Side-chain chemistry of a minibinder against PilM from Pusillimonas

The site on PilM poses a problem of changing chemistry over a long, mostly helical surface. It is greasy at one end, mixes aliphatic and polar side chains in the middle, and carries charges of both signs at the other end, beside a loop. A binder has to cover the nonpolar parts while finding partners for the polar groups it hides from water. All structures and binding outcomes described here are computational predictions, and none comes from an experiment.

Target sequence: MPVFFLVLLIVMTIQDKVYEVGRSTQALNKEAHARTLGSDLLVVRNALAAYRRDNPAELGTVDLAALGLPNWFTPSAQLHALIDSTNAYVYYTPRDDKPDLMAILGTAVPASAGVARNGQLQSPHSLFSIPLPAAIPNGSIVLML

Starting binder sequence: NNWLKKIKFILIIILIIFYNLDRKIKKAQEKVKKKLERNQKNGGKYNREKNIEKINKEFQKAIQKIIQETINKLIKPLISFFFD

Backbone model:
């Protein structure tokens, strides 16, 4: 009888440790994805700024292949670049309905970044909503130049 | 009297094994953290999002192995000890 109780306690303790490890791993994974996305957005933004200086009359969707991205950089398929008459935009459109990417990015997000909602840029660091081009889907993470 | 000595011995063994389990798990977590930091710093030709998924799958396999070894080292000898 005591052996059965000890075995049950051991199994329950191992299961609790597995659950704790799972939660800790999810937190590490979220942080890694946020840092990767932030870094990727900045790489594309810098390349788009240079492209815009070299091509001041160009408007519309910009193919990432045209930006002269570093050889070591392979952009995600969800990254996009767009130029309109007043601004240029780099945006990331998640495939999943629900990454909380703004919470993952935290306070490292520049004031010119935010989430597209109702066709406007919603930023936690800005009191003003800025109209976005219709080509940018709602739910996208947007970095404005 | 003999039961008290058996219980004390089993409890000490259980504590040692859980201490080693916790240490092995923490070591595996540190290894994953270092791999994720290297992936962030090295842009490479690989999609960094897919590499994060690969690192997490390798970690899950390592944790399963650690737990299975602990079950084999703890549960199987305890059963054998009481059924011999």
């Amino acid at each position: 009888m005591p052996v059965f109780f000890l075995v049950l306690l051991i199994v329950m303790t191992i299961q609790d440790k597995v659950y704790e490890v799972g939660r800790s791993t999810q937190a590490l994974n979220k942080e890694a994805h946020a840092r990767t996305l932030g870094s990727d957005l900045l790489v594309v933004r810098n390349a788009l700024a240079a492209y815009r200086r070299d091509n001041p009359a160009e408007l519309g969707t910009v193919d990432l292949a045209a930006l002269g991205l570093p050889n070591w950089f392979t952009p995600s398929a969800q990254l996009h670049a767009l130029i309109d008459s007043t601004n240029a935009y780099v945006y990331y459109t998640p495939r999943d309905d629900k990454p909380d990417l703004m919470a993952i990015l935290g306070t490292a997000v520049p004031a010119s970044a935010g989430v597209a909602r109702n066709g406007q840029l919603q930023s936690p660091h800005s009191l003003f909503s800025i109209p976005l081009p219709a080509a940018i889907p709602n739910g996208s993470i947007v970095l404005m130049l | 009297n003999n039961w008290l000595k058996k219980i004390k011995f089993i409890l000490i063994i259980i504590l040692i094994i859980f201490y080693n389990l916790d240490r092995k798990i923490k070591k595996a977590q540190e290894k994953v953290k270092k791999k994720l930091e290297r992936n962030q710093k090295n842009g490479g030709k690989y999609n960094r999002e897919k590499n994060i998924e690969k690192i997490n799958k390798e970690f899950q396999k390592a944790i399963q192995k650690i737990i299975q070894e602990t079950i084999n080292k703890l549960i199987k000898p305890l059963i054998s000890f009481f059924f011999d």

The 84-residue binder lays two helices along the site. From the first, Ile14 and Phe18 rest on target Ile10, Asp22 pairs with target Lys17, and Leu36 covers target Leu28 and Ala32. From the second, Arg48 pairs with target Asp40, Ile52 lies against target Ala32 and His33, and Phe59 and Ile63 meet target Val21. Each design mutates the baseline, the best binder up to that point, and is compared with it.

The first design combines E49R and E53D in the second helix, and I would call the pair a predicted winner for binding. Binder Glu49 lies against target His33 and hydrogen-bonds to target Tyr92. Arginine instead forms a salt bridge with target Asp40, hydrogen-bonds to the backbone of target Thr74, and packs against target Thr36 and Ser76. At binder position 53, glutamate has no lasting contact, whereas the shorter aspartate hydrogen-bonds to target His33. A long cation plausibly suits the space between an acid and a loop backbone, but the credit cannot be divided between the mutations. Both enter the baseline.

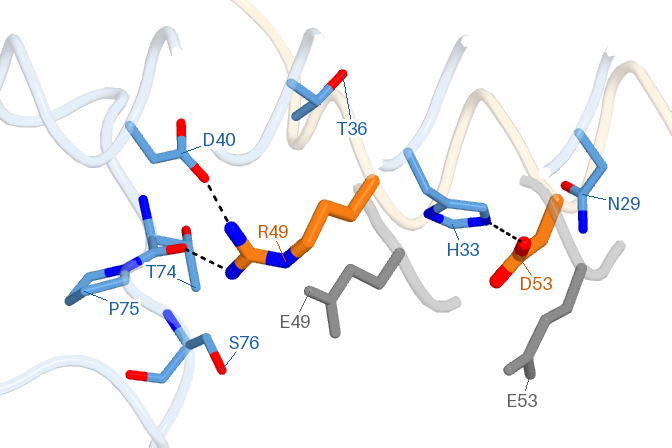
E49R and E53D near target His33, Thr36, Asp40, Thr74 and Ser76, with old side chains in gray, new ones in orange and target residues in blue. These views use one predicted model apiece and draw its polar contacts as dashes; only those that persist from model to model count as bonds in the text.

The binder is next changed by I79V, with no net effect on predicted binding. Ile79, late in the second helix, touches target Ile10, and valine, one carbon smaller, does not keep that contact. Binder Leu78 takes up the packing on target Ile10, which suggests that neighbors can substitute for one another on this greasy stretch. The baseline keeps isoleucine.

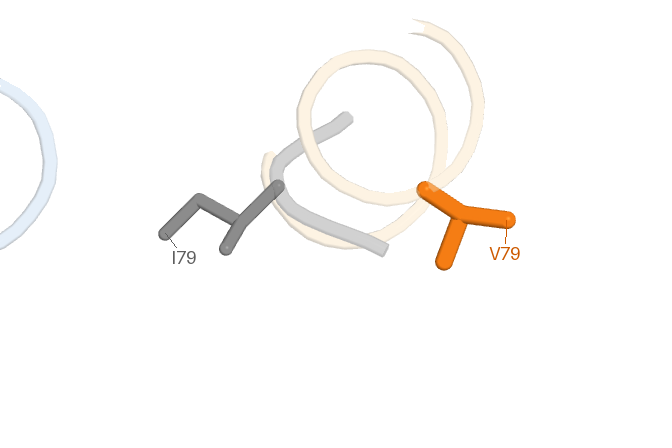
I79V, with the old binder laid onto the new pose and no target residue near enough to draw.

Relative to the baseline, N47L with I52V is predicted to disfavor complex formation. Binder Asn47, in the loop between the helices, only grazes target Thr74, while binder Ile52 sits against target Ala32 and His33. The variant cannot be placed on the target with confidence, so its contacts are unknown. Shortening position 52 may loosen the fit over the small alanine, though a nonpolar residue in the loop could also be responsible. Neither mutation is kept.

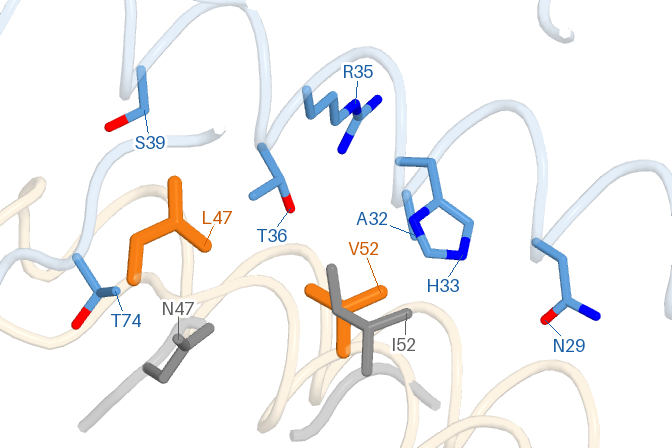
N47L and I52V, shown with target residues including Ala32, His33 and Thr74.

The computed verdict on G44E is unchanged binding. This binder loop position is at the edge of the interface, and glutamate brushes target Trp72 as lightly as glycine does. The added charge finds no partner, and the baseline stays as it is.

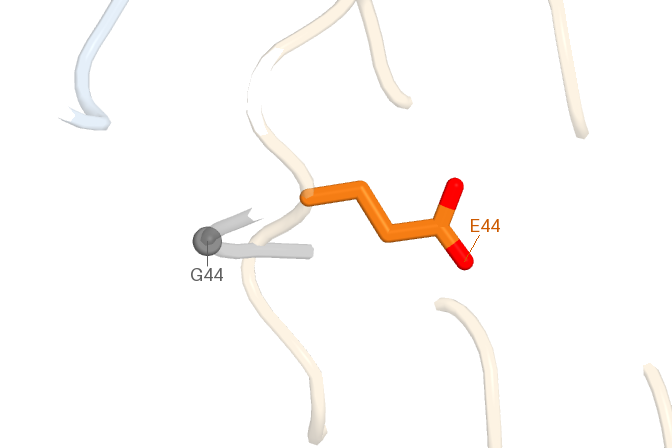
G44E, with the old binder laid onto the new pose and no target residue within drawing range.

Upon D22W, the complex is predicted to form less readily. Asp22, on the binder's first helix, both packs against target Lys17 and forms a salt bridge with it. Tryptophan is much larger and has no negative charge, and the model finds no reliable arrangement for this variant. The likely inference is that the lysine is better served by a compact acid, although bulk may matter as well as charge. Aspartate is retained.

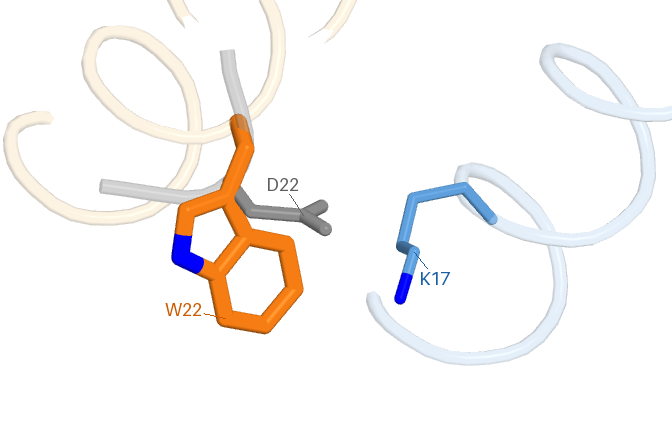
D22W beside target Lys17.

The outcome of Q40L is a predicted gain in binding. Near the end of the binder's first helix, Gln40 rests on target Arg35 and hydrogen-bonds to target Thr36. Leucine gives up the hydrogen bond and keeps the packing. Meanwhile binder Glu37 gains a salt bridge with target Arg35, and binder Lys33 settles against target Leu28. Arginine has a nonpolar stem beneath its charged tip, and the binder now appears to offer a suitable partner to each part. Leu40 joins the baseline.

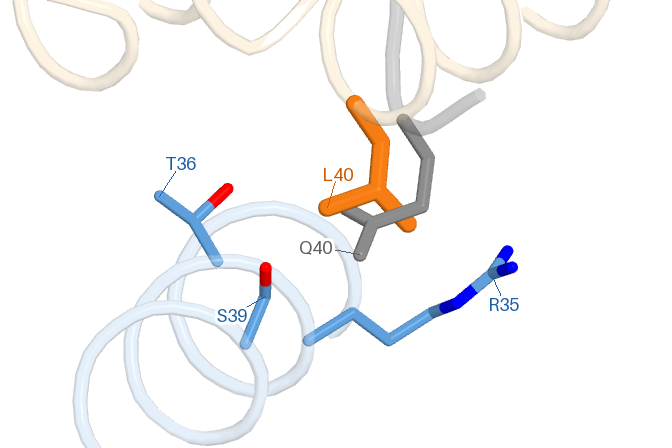
Q40L with target Arg35, Thr36 and Ser39.

I would count I63D a loser for predicted binding. Binder Ile63, midway along the second helix, packs against target Val21, and aspartate still touches the same residue. The difference is presumably chemical: a carboxylate pressed against a valine sheds water without gaining a hydrogen bond or a countercharge. The mutation is discarded.

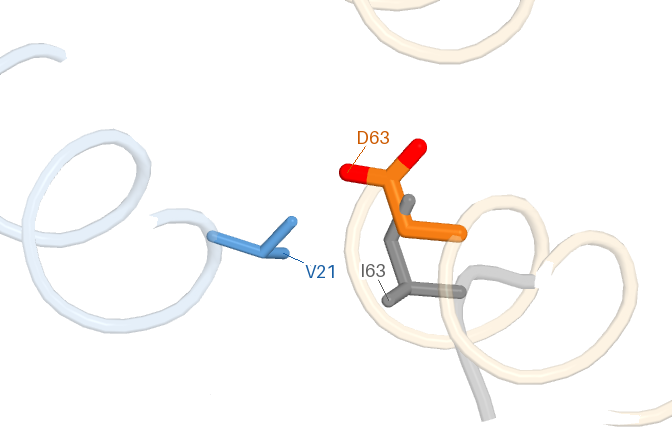
I63D facing target Val21.

The next design carries L40P and F83Y, and what follows for predicted binding is severe impairment. In the baseline, binder Leu40 lies on target Arg35 and binder Phe83 on target Val3, at opposite ends of the site. No trustworthy complex emerges for the variant. Proline lacks the backbone NH needed for helical hydrogen bonding and may distort the end of the first helix, while tyrosine brings a hydroxyl to a greasy contact. Proline is the more obvious suspect, but neither mutation is tested alone, and both are dropped.

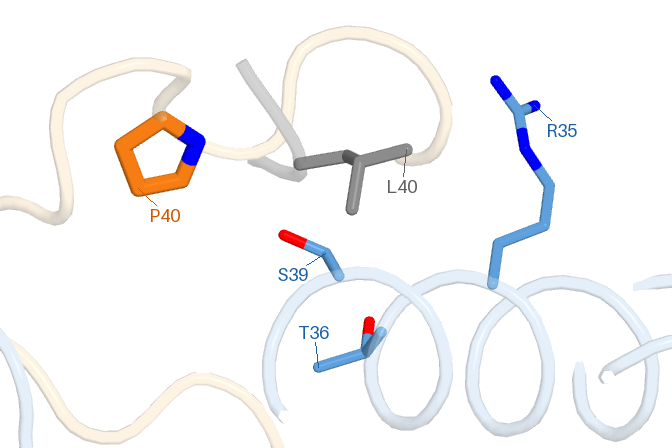
L40P, with the variant laid onto the earlier design's pose near target Arg35, Thr36 and Ser39.

Against the baseline, G43I with D53Y seems in the model to strongly disfavor the complex. Binder Gly43 has only a glancing contact with target Trp72, and isoleucine holds none. Tyrosine at binder position 53 loses the hydrogen bond to target His33 and gains nothing in its place. The salt bridge from binder Glu37 to target Arg35 also disappears, as does the packing of binder Ile79 on target Ile10. The lost polar contacts may explain the decline, but a branched residue could also strain a loop that has glycine's flexibility. The baseline is unaltered.

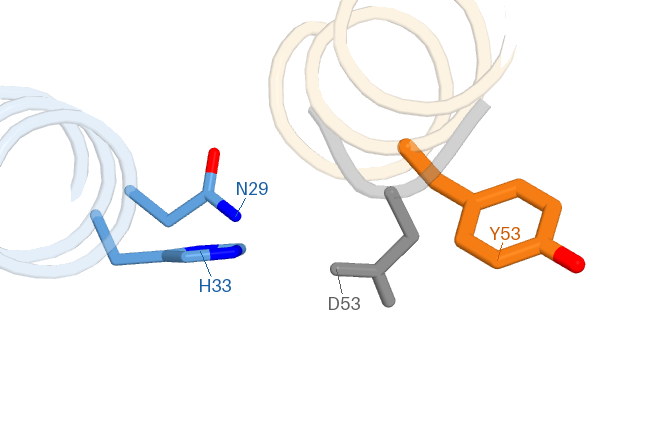
D53Y with target Asn29 and His33.

For I71A, the verdict is no change in predicted binding. Binder Ile71, in the second helix, packs against target Ile14, and alanine does not reach it. Binder Ile75 and Ile79 also leave target Ile10, and binder Phe83 leaves target Val3. These contacts seem to contribute little, perhaps because the first helix already covers much of this stretch. Isoleucine stays.

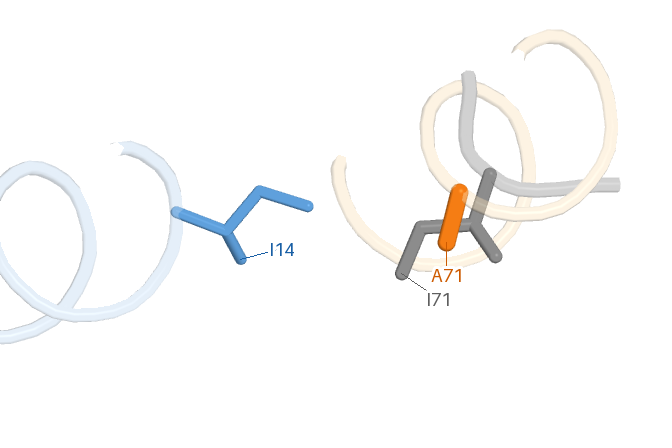
I71A opposite target Ile14.

With F59H, the modelled complex forms more readily. Phe59, on the binder's second helix, spans target Val21 and Thr25. Histidine keeps only the threonine contact, and binder Asp22 gains packing against target Lys17. A smaller, polar ring may be a better neighbor for the threonine hydroxyl, although no hydrogen bond between them is seen at this stage. His59 is carried forward.

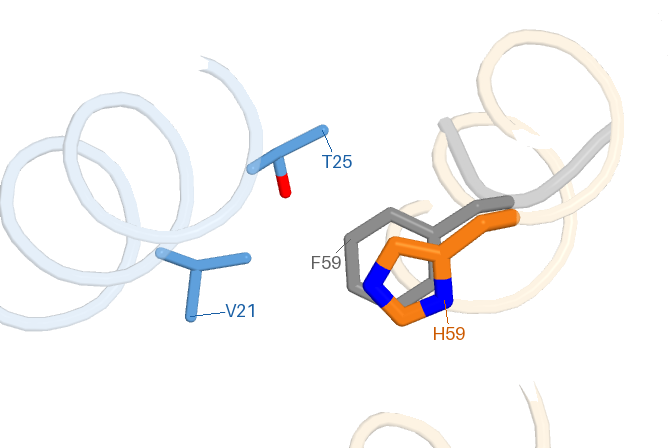
F59H with target Val21 and Thr25.

The outcome of Q60E is no real change in expected binding. Binder Gln60 is only just in touch with target Thr25, and glutamate, which has almost the same shape, packs more closely against it. No hydrogen bond or salt bridge results, which may be why the closer approach brings no benefit. The baseline retains glutamine.

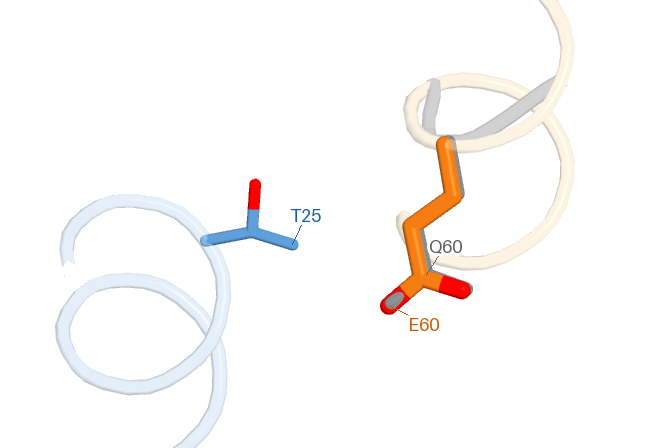
Q60E next to target Thr25.

I would call I7F with V32Y, both in the first helix, a winning pair for predicted binding. Binder position 7 remains peripheral, skimming target Pro2 as isoleucine and target Leu6 as phenylalanine. Binder Val32 hardly reaches target Leu28, whereas tyrosine packs against target Thr25 and Leu28 and hydrogen-bonds to target Asn29. Binder Gln29 also gains a hydrogen bond to target Thr25, and binder Leu21 and Leu36 gain packing, while a few second-helix contacts lapse. A ring tipped with a hydroxyl suits this mixed surface, so the contacts point to Tyr32, though its effect is not isolated. Both mutations pass into the baseline.

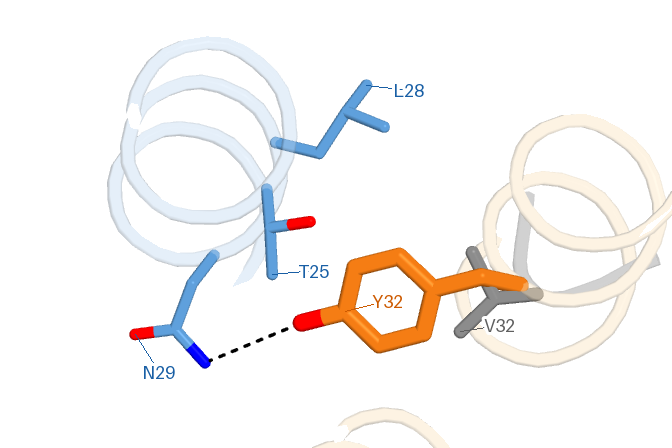
V32Y with target Thr25, Leu28 and Asn29.

When the binder is changed by L40W, predicted binding is impaired. Tryptophan keeps leucine's contact with target Arg35 and extends to target Ser39. Binder Arg48, however, loses its salt bridge with target Asp40, and binder Tyr32 loses its hydrogen bond to target Asn29, which binder Asn56 takes over. The large ring probably shifts its surroundings at a cost greater than the added packing repays. Leucine is kept.

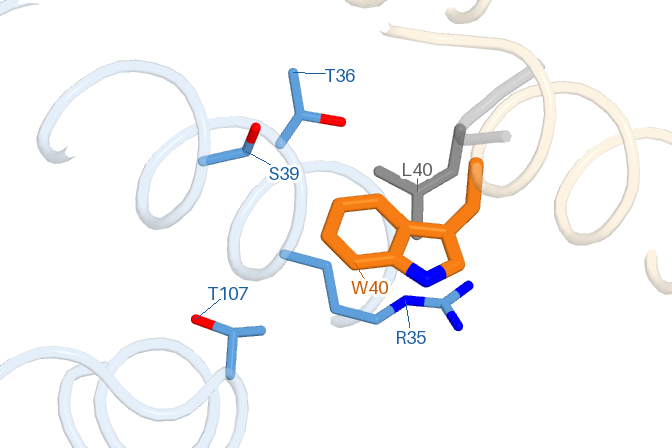
L40W among target Arg35, Thr36, Ser39 and Thr107.

Relative to the baseline, F18L with L36F appears to weigh heavily against complex formation in the prediction. On the first helix, binder Phe18 spans target Ile10, Thr13 and Ile14, but leucine reaches only the threonine. Binder Leu36 covers target Leu28 and Ala32, whereas phenylalanine leaves the leucine and contacts the alanine and target Arg35. Binder Gln29 and Tyr32 lose their hydrogen bonds to target Thr25 and Asn29, respectively, and new packing on target Leu6 and Lys17 does not compensate. Shrinking one side chain and enlarging the other may unseat the helix, but their separate effects are unknown. Neither is adopted.

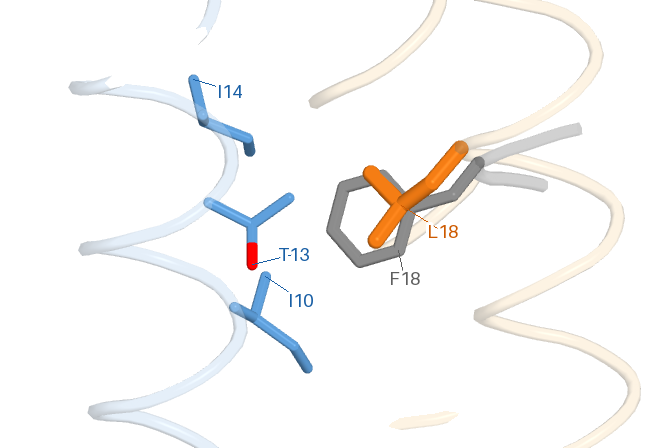
F18L with target Ile10, Thr13 and Ile14.

G44E is tested again on the current baseline, and the predicted verdict is unchanged binding. As before, either residue at this binder loop position makes only slight contact with target Trp72. Binder Leu74 picks up packing on target Ile14 without evident benefit, and glycine remains.

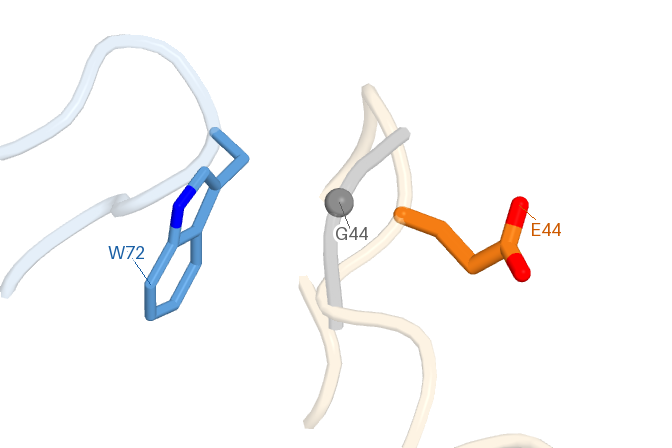
G44E near target Trp72.

The best design overall carries I7F, V32Y, Q40L, E49R, E53D and F59H. It is predicted to bind far better than the starting binder, with a confidently modelled interface in which binder His59 now also hydrogen-bonds to target Thr25.

Final binder sequence: NNWLKKFKFILIIILIIFYNLDRKIKKAQEKYKKKLERNLKNGGKYNRRKNIDKINKEHQKAIQKIIQETINKLIKPLISFFFD

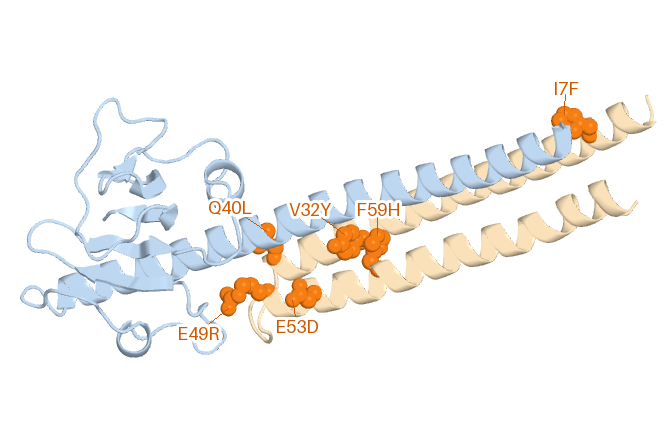
The whole final complex, with the target in pale blue, the binder in pale orange and side chains that differ from the start as orange spheres.

The predictions favor a binder whose chemistry changes in step with the target's. At the greasy end, the favored design keeps Phe18 across target Ile10, Thr13 and Ile14, while binder positions 71 and 79 tolerate smaller side chains. In the middle, the predictions favor an acid at binder position 22 for target Lys17, a nonpolar residue at 63 for target Val21, and polar rings at 32 and 59 around target Thr25, Leu28 and Asn29. Binder Leu36 and Ile52 provide aliphatic cover for target Ala32. At the charged end, the favored arrangement places binder Leu40 and Glu37 against target Arg35, binder Arg48 and Arg49 against target Asp40, and binder Asp53 against target His33.

The predictions argue against a charge facing target Val21 and against tryptophan at binder position 22 or 40. With less certainty, because these mutations come in pairs, they also argue against proline at binder position 40, tyrosine at 53, and changes of size at 18, 36 and 52. Adding an acid at the fringe, at binder position 44 or 60, makes no predicted difference.